# Side-chain requirements of a minibinder against elongation factor 1-beta

The surface covered by the binder on elongation factor 1-beta from *Methanococcus aeolicus* had two chemical characters. On one side lay a largely hydrophobic turn between strands, with a phenylalanine at its tip. On the other, the end of a helix led into a stretch bearing acidic side chains, and between these regions ran a loop containing valine and proline. The binder was a helical protein of 64 residues, and each round tested mutations on the running best. All structures were generated by a model, and every effect on binding was predicted from them rather than measured.

Target sequence: MGIVMVKLKVMPVSPEVNKDELSAKIKETVESMDIICRNIEVEPLAFGLYAVFPLIEMEEKEGGTEPVEEALANLDDVESVESVEVSLV

Starting binder sequence: DPELEEFLDMLAARIQRAIQAARRFRRAMRNSENASQPFRHFMRHLTLLRHMIGRLREYMRRAQ

In silico complex, binder last:
């Protein structure tokens, strides 16, 4: 089993959601699943929107990133989660 | 206007996600399954769309 680096894209339900609070909740959620959160970047988008990009490190597993994506997508302030980059280490 | 083009691309993508979420919610209701989570996901997509619609309307007002 190898190690993968996964960059996720998390969209908040509103641009008014506090970026730092959302980032902290994402880190907490990822780490509660025994997944290493290497960093989290917040990027501005058009018209004052933003997205959060956690970079996580996890073992290759059956089901891939689906469990962590589902956990993040269930957070109240999250509109959606998707995987935007996956790299083998 | 490149910012408007980027915004409209994002808006189109968010609309597609909302359509898919509406279909998942409808399926849960039709199958007598627990529809609470599909409903919440659908509503979160709509919440973001509401904010995006407001920003587009403001942009168009200023452009007039």

Helix 1 of the binder ran from the target's turn, Leu45 to Leu49, toward target Glu79, Ser80 and Glu82. Helix 2 passed the target's polar edge around Asn74 and Asp76, crossed its Val13 loop and ended beside target Phe47.

## Helix 1 and the hydrophobic turn

Round 1 introduced F7Y+R17T into helix 1. Binder Phe7 had rested against target Phe47 and Leu49, while binder Arg17 had touched target Ser80 and formed a salt bridge with Glu82. The pair was predicted to diminish binding greatly, and the starting design remained the running best. The variant could not be placed reliably on the target. A hydroxyl may have been costly to bury against the hydrophobic turn, but its effect could not be separated from that of the threonine.

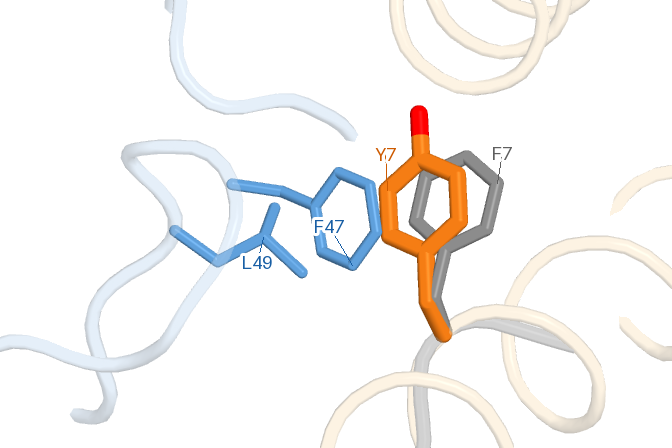
F7Y is shown near target Phe47 and Leu49, with the old binder laid onto the new pose, the old side chain gray, the new one orange and target residues blue. Dashes in these pictures mark polar contacts in a single prediction; the discussion ignores those that don't recur across predictions.

Round 2 tested M10I+A13E in the same helix. Binder Met10 had lain against target Leu45, Ala46 and Leu49, whereas binder Ala13 had no persistent partner. These mutations were predicted to boost binding, and both entered the running best. Ile10 kept the contacts with the two leucines but not with Ala46, and Glu13 made no lasting contact. A compact, less flexible hydrophobic side chain may have suited the leucine patch, although an indirect contribution from the glutamate remained possible.

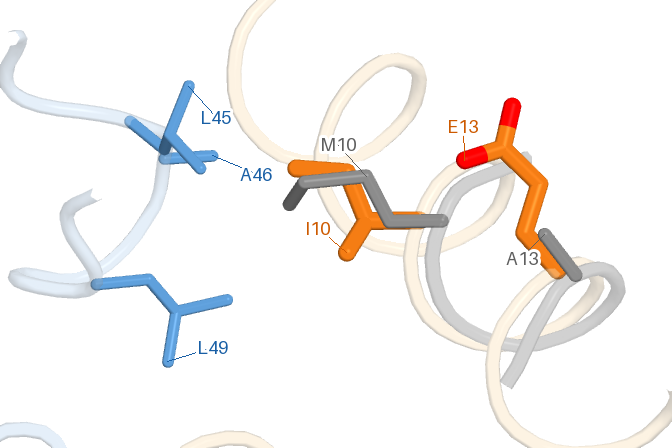
M10I+A13E is shown with target Leu45, Ala46 and Leu49.

## Helix 2, the polar edge and the central loop

In round 3, R44M+Y59F altered two distant sites on helix 2. Binder Arg44 had touched target Val13, Asn74 and Asp76, formed a salt bridge with Asp76 and hydrogen-bonded to the backbone of Ala73, Asn74 and Leu75. Binder Tyr59 had leaned on target Phe47. Binding was predicted to diminish, and the pair was dropped. Phe59 preserved the aromatic contact, but Met44 merely rested against Val13 and Asp76, while binder Arg40 picked up backbone bonds to target Ala73 and Asn74. Losing a charged hydrogen-bond donor at position 44 was a plausible cause, though not an isolated one.

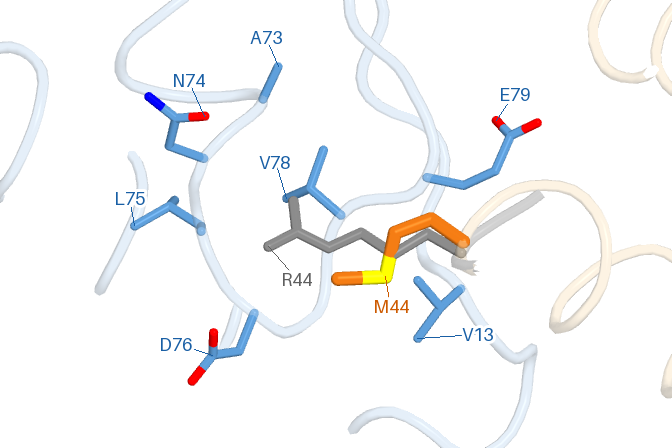
R44M is shown with target Val13, Ala73 to Asp76, Val78 and Glu79.

Round 4 made the single mutation L48K. Binder Leu48 had sat against target Val13 and Glu79, with a hydrogen bond joining its backbone to that of Val13. Lysine was predicted to diminish binding sharply and was not kept. No dependable bound arrangement emerged. Despite the nearby glutamate, the site probably needed a nonpolar side chain to cover the valine and tolerated a buried charge poorly.

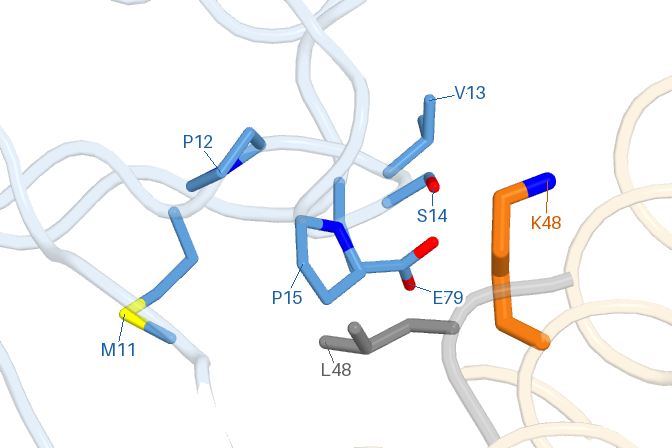
L48K is shown beside target Met11 to Pro15 and Glu79.

Round 5 examined H45N, where the binder's histidine had both touched and hydrogen-bonded to target Glu79. Predicted binding was essentially unchanged, so the running best stood. Asn45 retained the hydrogen bond without the packing. Elsewhere, binder Arg40 gained a bond to target Asn74 as binder Gln37 and Arg44 lost theirs, and the salt bridge from binder Arg17 disappeared. A smaller polar partner for Glu79 thus appeared sufficient.

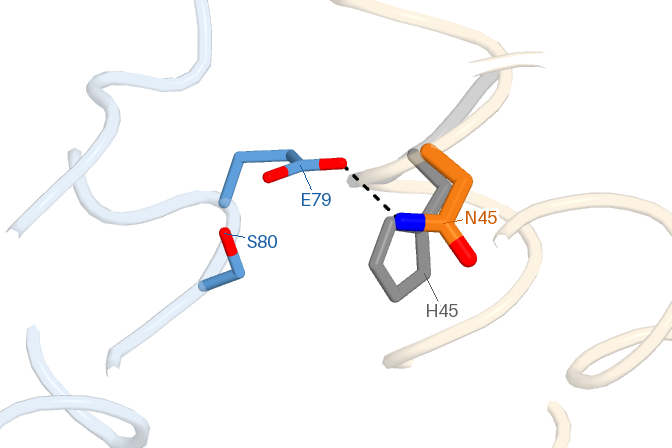
H45N is shown with target Glu79 and Ser80.

## Both helices along the turn and the loop

Round 6 combined E6R+R17F on helix 1. Binder Glu6 had contacted target Ala46 and hydrogen-bonded to its backbone, and binder Arg17 had engaged target Ser80 and Glu82. The combination was predicted to leave binding about the same and was not adopted. Arg6 formed a salt bridge with target Glu43 and met Leu45 through packing and a backbone bond, while Phe17 only grazed the surface. Among other shifts, binder Phe7 and Ile10 lost contact with target Leu49, so gains and losses may have cancelled.

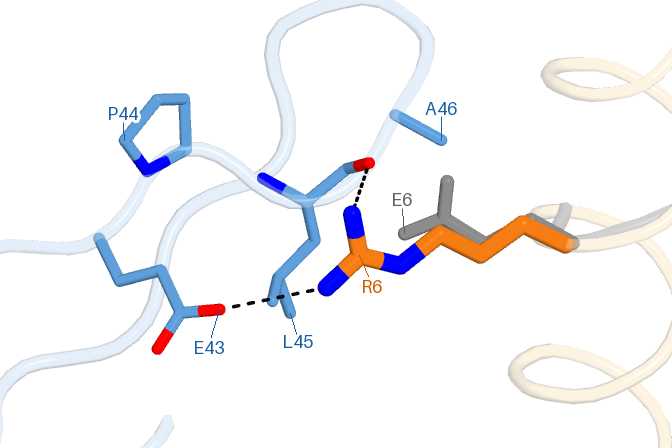
E6R is shown with target Glu43, Pro44, Leu45 and Ala46.

In round 7, T47M replaced a threonine on binder helix 2 that had touched target Val13. The mutation was predicted to diminish binding, and threonine stayed. Met47 still touched Val13, and binder Arg40 and Arg55 gained backbone bonds to target Asn74 and Gly48, respectively. The contacts did not explain the decline.

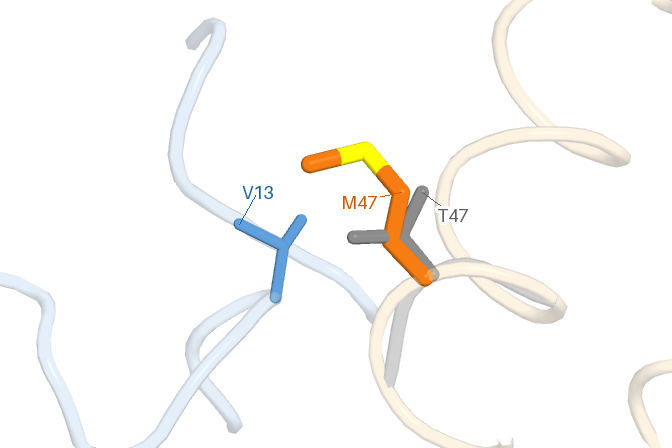
T47M is shown next to target Val13.

Round 8 changed both helices with F7I+R55I. Binder Phe7 had covered target Phe47 and Leu49, and binder Arg55 had stretched along target Pro15, Phe47 and Gly48, bonding to the Phe47 backbone. Predicted binding was greatly diminished, and neither mutation was retained. There was no trustworthy pose from which to read new contacts. The short, branched isoleucines may have failed to enclose the turn, although either alone could have been responsible.

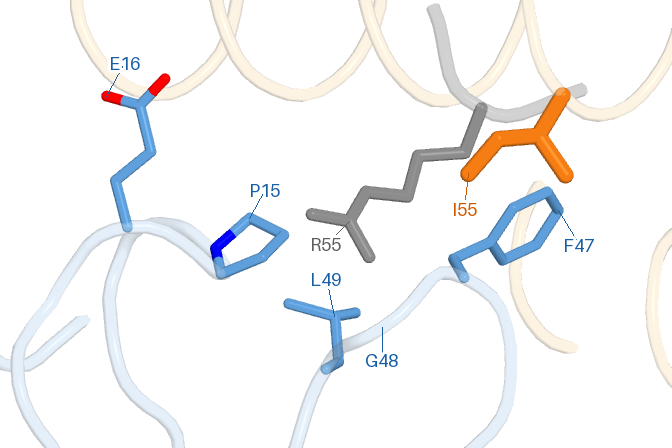
R55I is shown with target Pro15, Glu16 and Phe47 to Leu49.

Round 9 tested E3M+L48F. Binder Glu3, early in helix 1, had contacted target Ala46 and Phe47 and bonded to the latter's backbone, while binder Leu48 had adjoined target Val13 and Glu79. The pair was predicted to diminish binding severely and was discarded. Its position on the target was uncertain. Taken with L48K, the result suggested that position 48 was sensitive to shape as well as polarity, but the change at Glu3 confounded that reading.

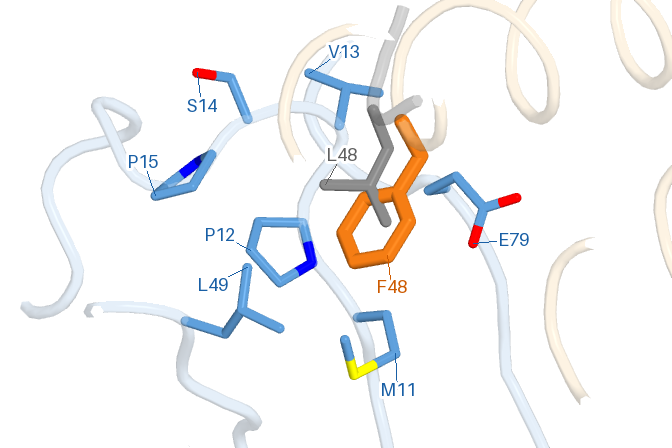
L48F is shown among target Met11 to Pro15, Leu49 and Glu79.

Round 10 applied R44V+Y59I, replacing the binder arginine that bonded to the target's helix end and Asp76, and the tyrosine that flanked target Phe47. Binding was predicted to diminish steeply, leaving the running best in place. No well-defined complex was obtained. The decline exceeded that of round 3, perhaps because valine lacked the reach of methionine, because isoleucine removed the aromatic ring, or both.

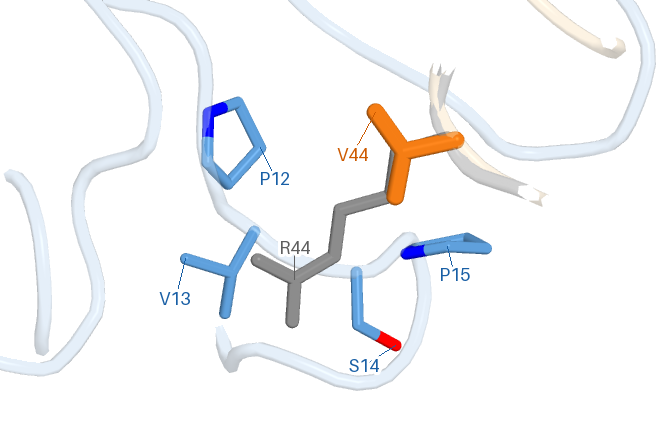
R44V is shown with target Pro12 to Pro15, with the old binder laid onto the new pose.

## The rim around Ser80 and Asn74

Round 11 tested R17L alone, removing the helix 1 arginine that had touched target Ser80 and paired with Glu82. The mutation was predicted to boost binding slightly and joined the running best. Leu17 made only glancing contact with target Glu79 and Ser80, and binder Arg14 lost a hydrogen bond to Ser80. These contacts offered no clear reason for the gain, but they suggested that the salt bridge had contributed little, as is common for ion pairs exposed to water.

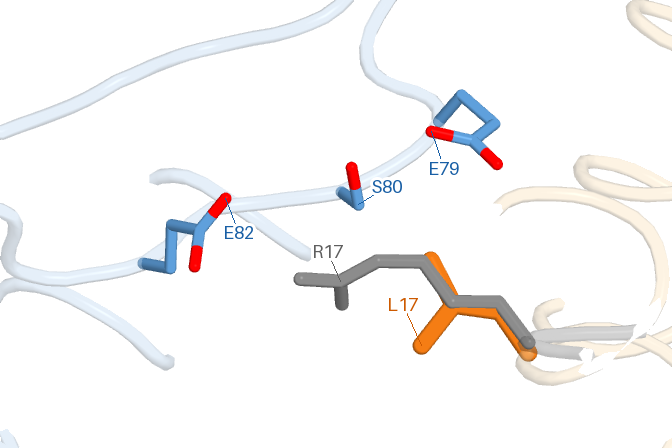
R17L is shown with target Glu79, Ser80 and Glu82.

In round 12, L17R+H41Y exchanged that lightly engaged leucine for arginine again and replaced binder His41, which had hydrogen-bonded from helix 2 to target Asn74. Predicted binding hardly moved, so Leu17 and His41 were kept. Arg17 recovered its salt bridge with target Glu82, and Tyr41 bonded to Asn74 while also touching target Ala73. Binder Arg44, however, lost its salt bridge with target Asp76, which may have offset the additions.

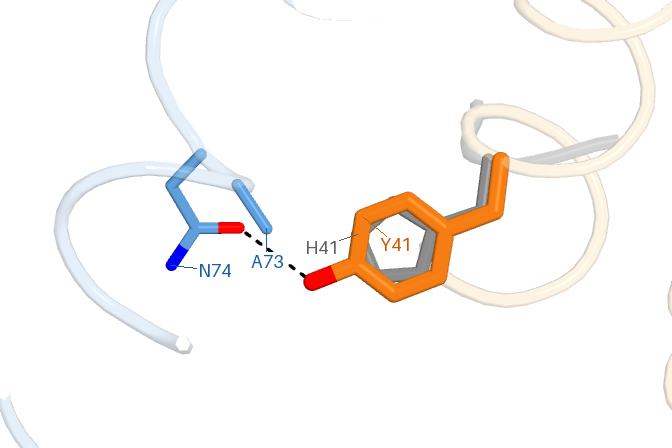
H41Y is shown beside target Ala73 and Asn74.

## The two flanks, at Phe47 and Asp76

Round 13 placed E6W+F7L in helix 1. Binder Glu6 had bonded to the backbone of target Ala46, and binder Phe7 had by then been in contact with target Ala46, Phe47 and Leu49. The mutations were predicted to diminish binding greatly and were set aside. The variant had no reliable bound geometry. Leucine may have been an inadequate substitute for the broad phenyl ring, or tryptophan may have crowded the turn.

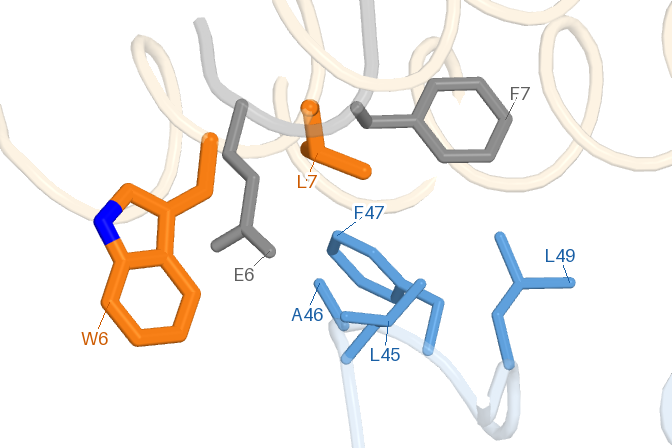
E6W+F7L is shown with target Leu45, Ala46, Phe47 and Leu49.

Round 14 introduced R44K+T47K on helix 2. Binder Arg44 had touched target Val13, paired with Asp76 and bonded to the backbone of Ala73, Asn74, Leu75 and Val78, while binder Thr47 had touched Val13. Together the lysines were predicted to boost binding, and both were carried forward. Lys44 kept the packing and the backbone bonds except that to Asn74, which binder Arg40 took up, but it formed no salt bridge. Lys47 still lay against Val13. Lysine may have suited the cluster of backbone carbonyls, and the extra positive charge may have complemented the acidic surface, but neither mutation could be credited alone.

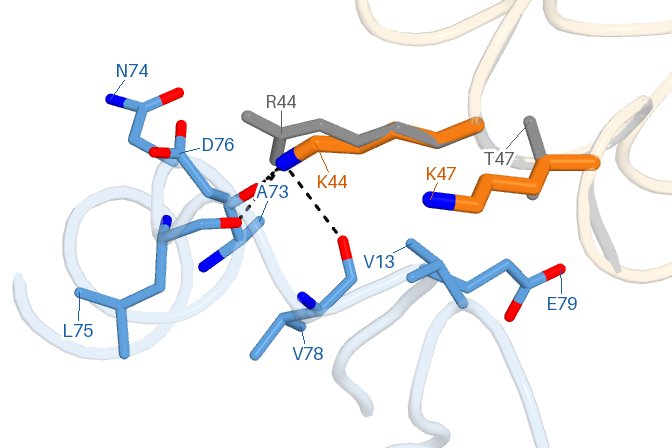
R44K+T47K is shown with target Val13, Ala73 to Asp76, Val78 and Glu79.

Round 15 made E3S+L4M at the start of helix 1. Binder Glu3 had met target Ala46 and Phe47, including a backbone bond to Phe47, and binder Leu4 had also touched that residue. The pair was predicted to diminish binding and was not kept. Met4 maintained its contact, but Ser3 scarcely reached the turn. Binder Glu6 and Arg55 lost backbone bonds to target Ala46 and Gly48, respectively, and binder Phe7 no longer touched Ala46. The pattern suggested a general loosening around the turn, possibly arising from the shorter side chain at position 3.

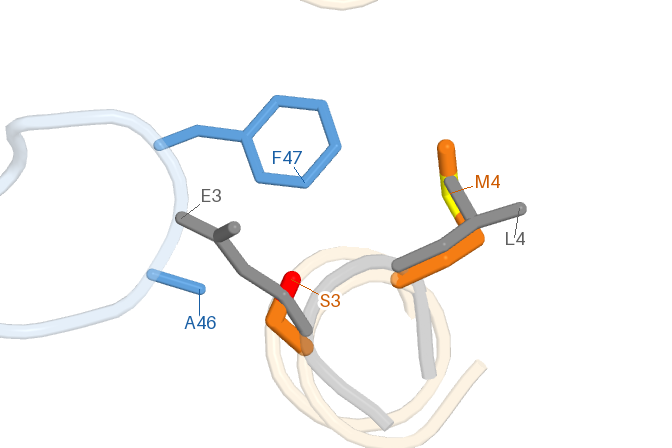
E3S+L4M is shown with target Ala46 and Phe47.

Round 16 combined F7R+Y59I. Both binder aromatics had contacted target Phe47, and Phe7 had also reached target Ala46 and Leu49. Binding was predicted to diminish drastically, and the running best was unchanged. No credible placement was found for the variant. Putting a charge against the hydrophobic patch while removing both rings probably disrupted the enclosure of Phe47, though the share of each mutation was unknown.

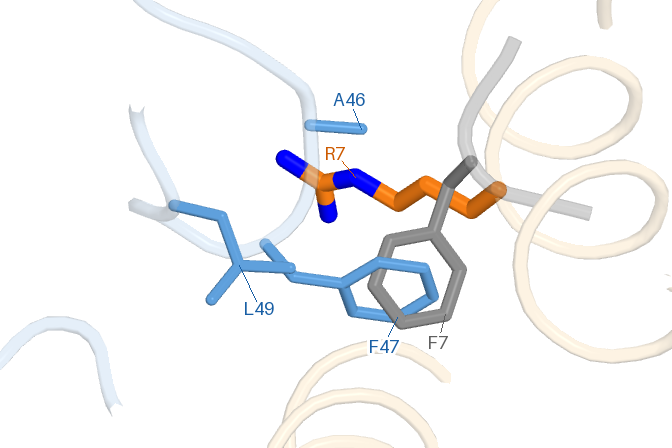
F7R is shown with target Ala46, Phe47 and Leu49.

## The interface as a whole

The best design overall came from round 14 and carried M10I+A13E+R17L+R44K+T47K. Its modelled interface was well defined, and its predicted binding was far better than that of the starting design.

Final binder sequence: DPELEEFLDILAERIQLAIQAARRFRRAMRNSENASQPFRHFMKHLKLLRHMIGRLREYMRRAQ

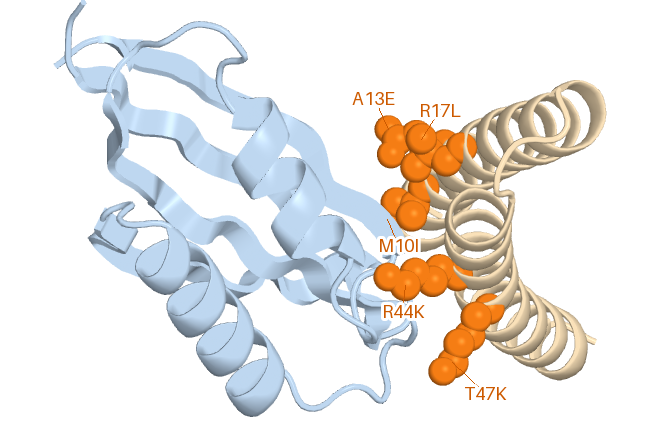
The whole final complex is shown with the target pale blue, the binder pale orange and the side chains that differ from the start as orange spheres.

At the target's Phe47 turn, the predictions favored an enclosure built from binder Leu4, Phe7, Ile10, Arg55 and an aromatic residue at position 59, with Glu3 and Arg55 reaching the target backbone. Every variant that replaced Phe7 fared far worse, although each carried a second mutation. At the target's Val13 loop, they favored leucine at binder position 48 and disfavored lysine there, as well as methionine at position 47. Phenylalanine at 48 and short, branched residues at 44, 55 and 59 also appeared best avoided, on the evidence of paired mutations only.

Along the polar edge, the predictions favored a long, positively charged donor at binder position 44, best of all lysine accompanied by Lys47. Either histidine or asparagine at binder position 45 served as a partner for target Glu79. Binder position 17 needed no salt bridge and slightly favored leucine, so the predictions placed more value on covering the target's turn and loop and bonding to its backbone than on an added ion pair at the rim.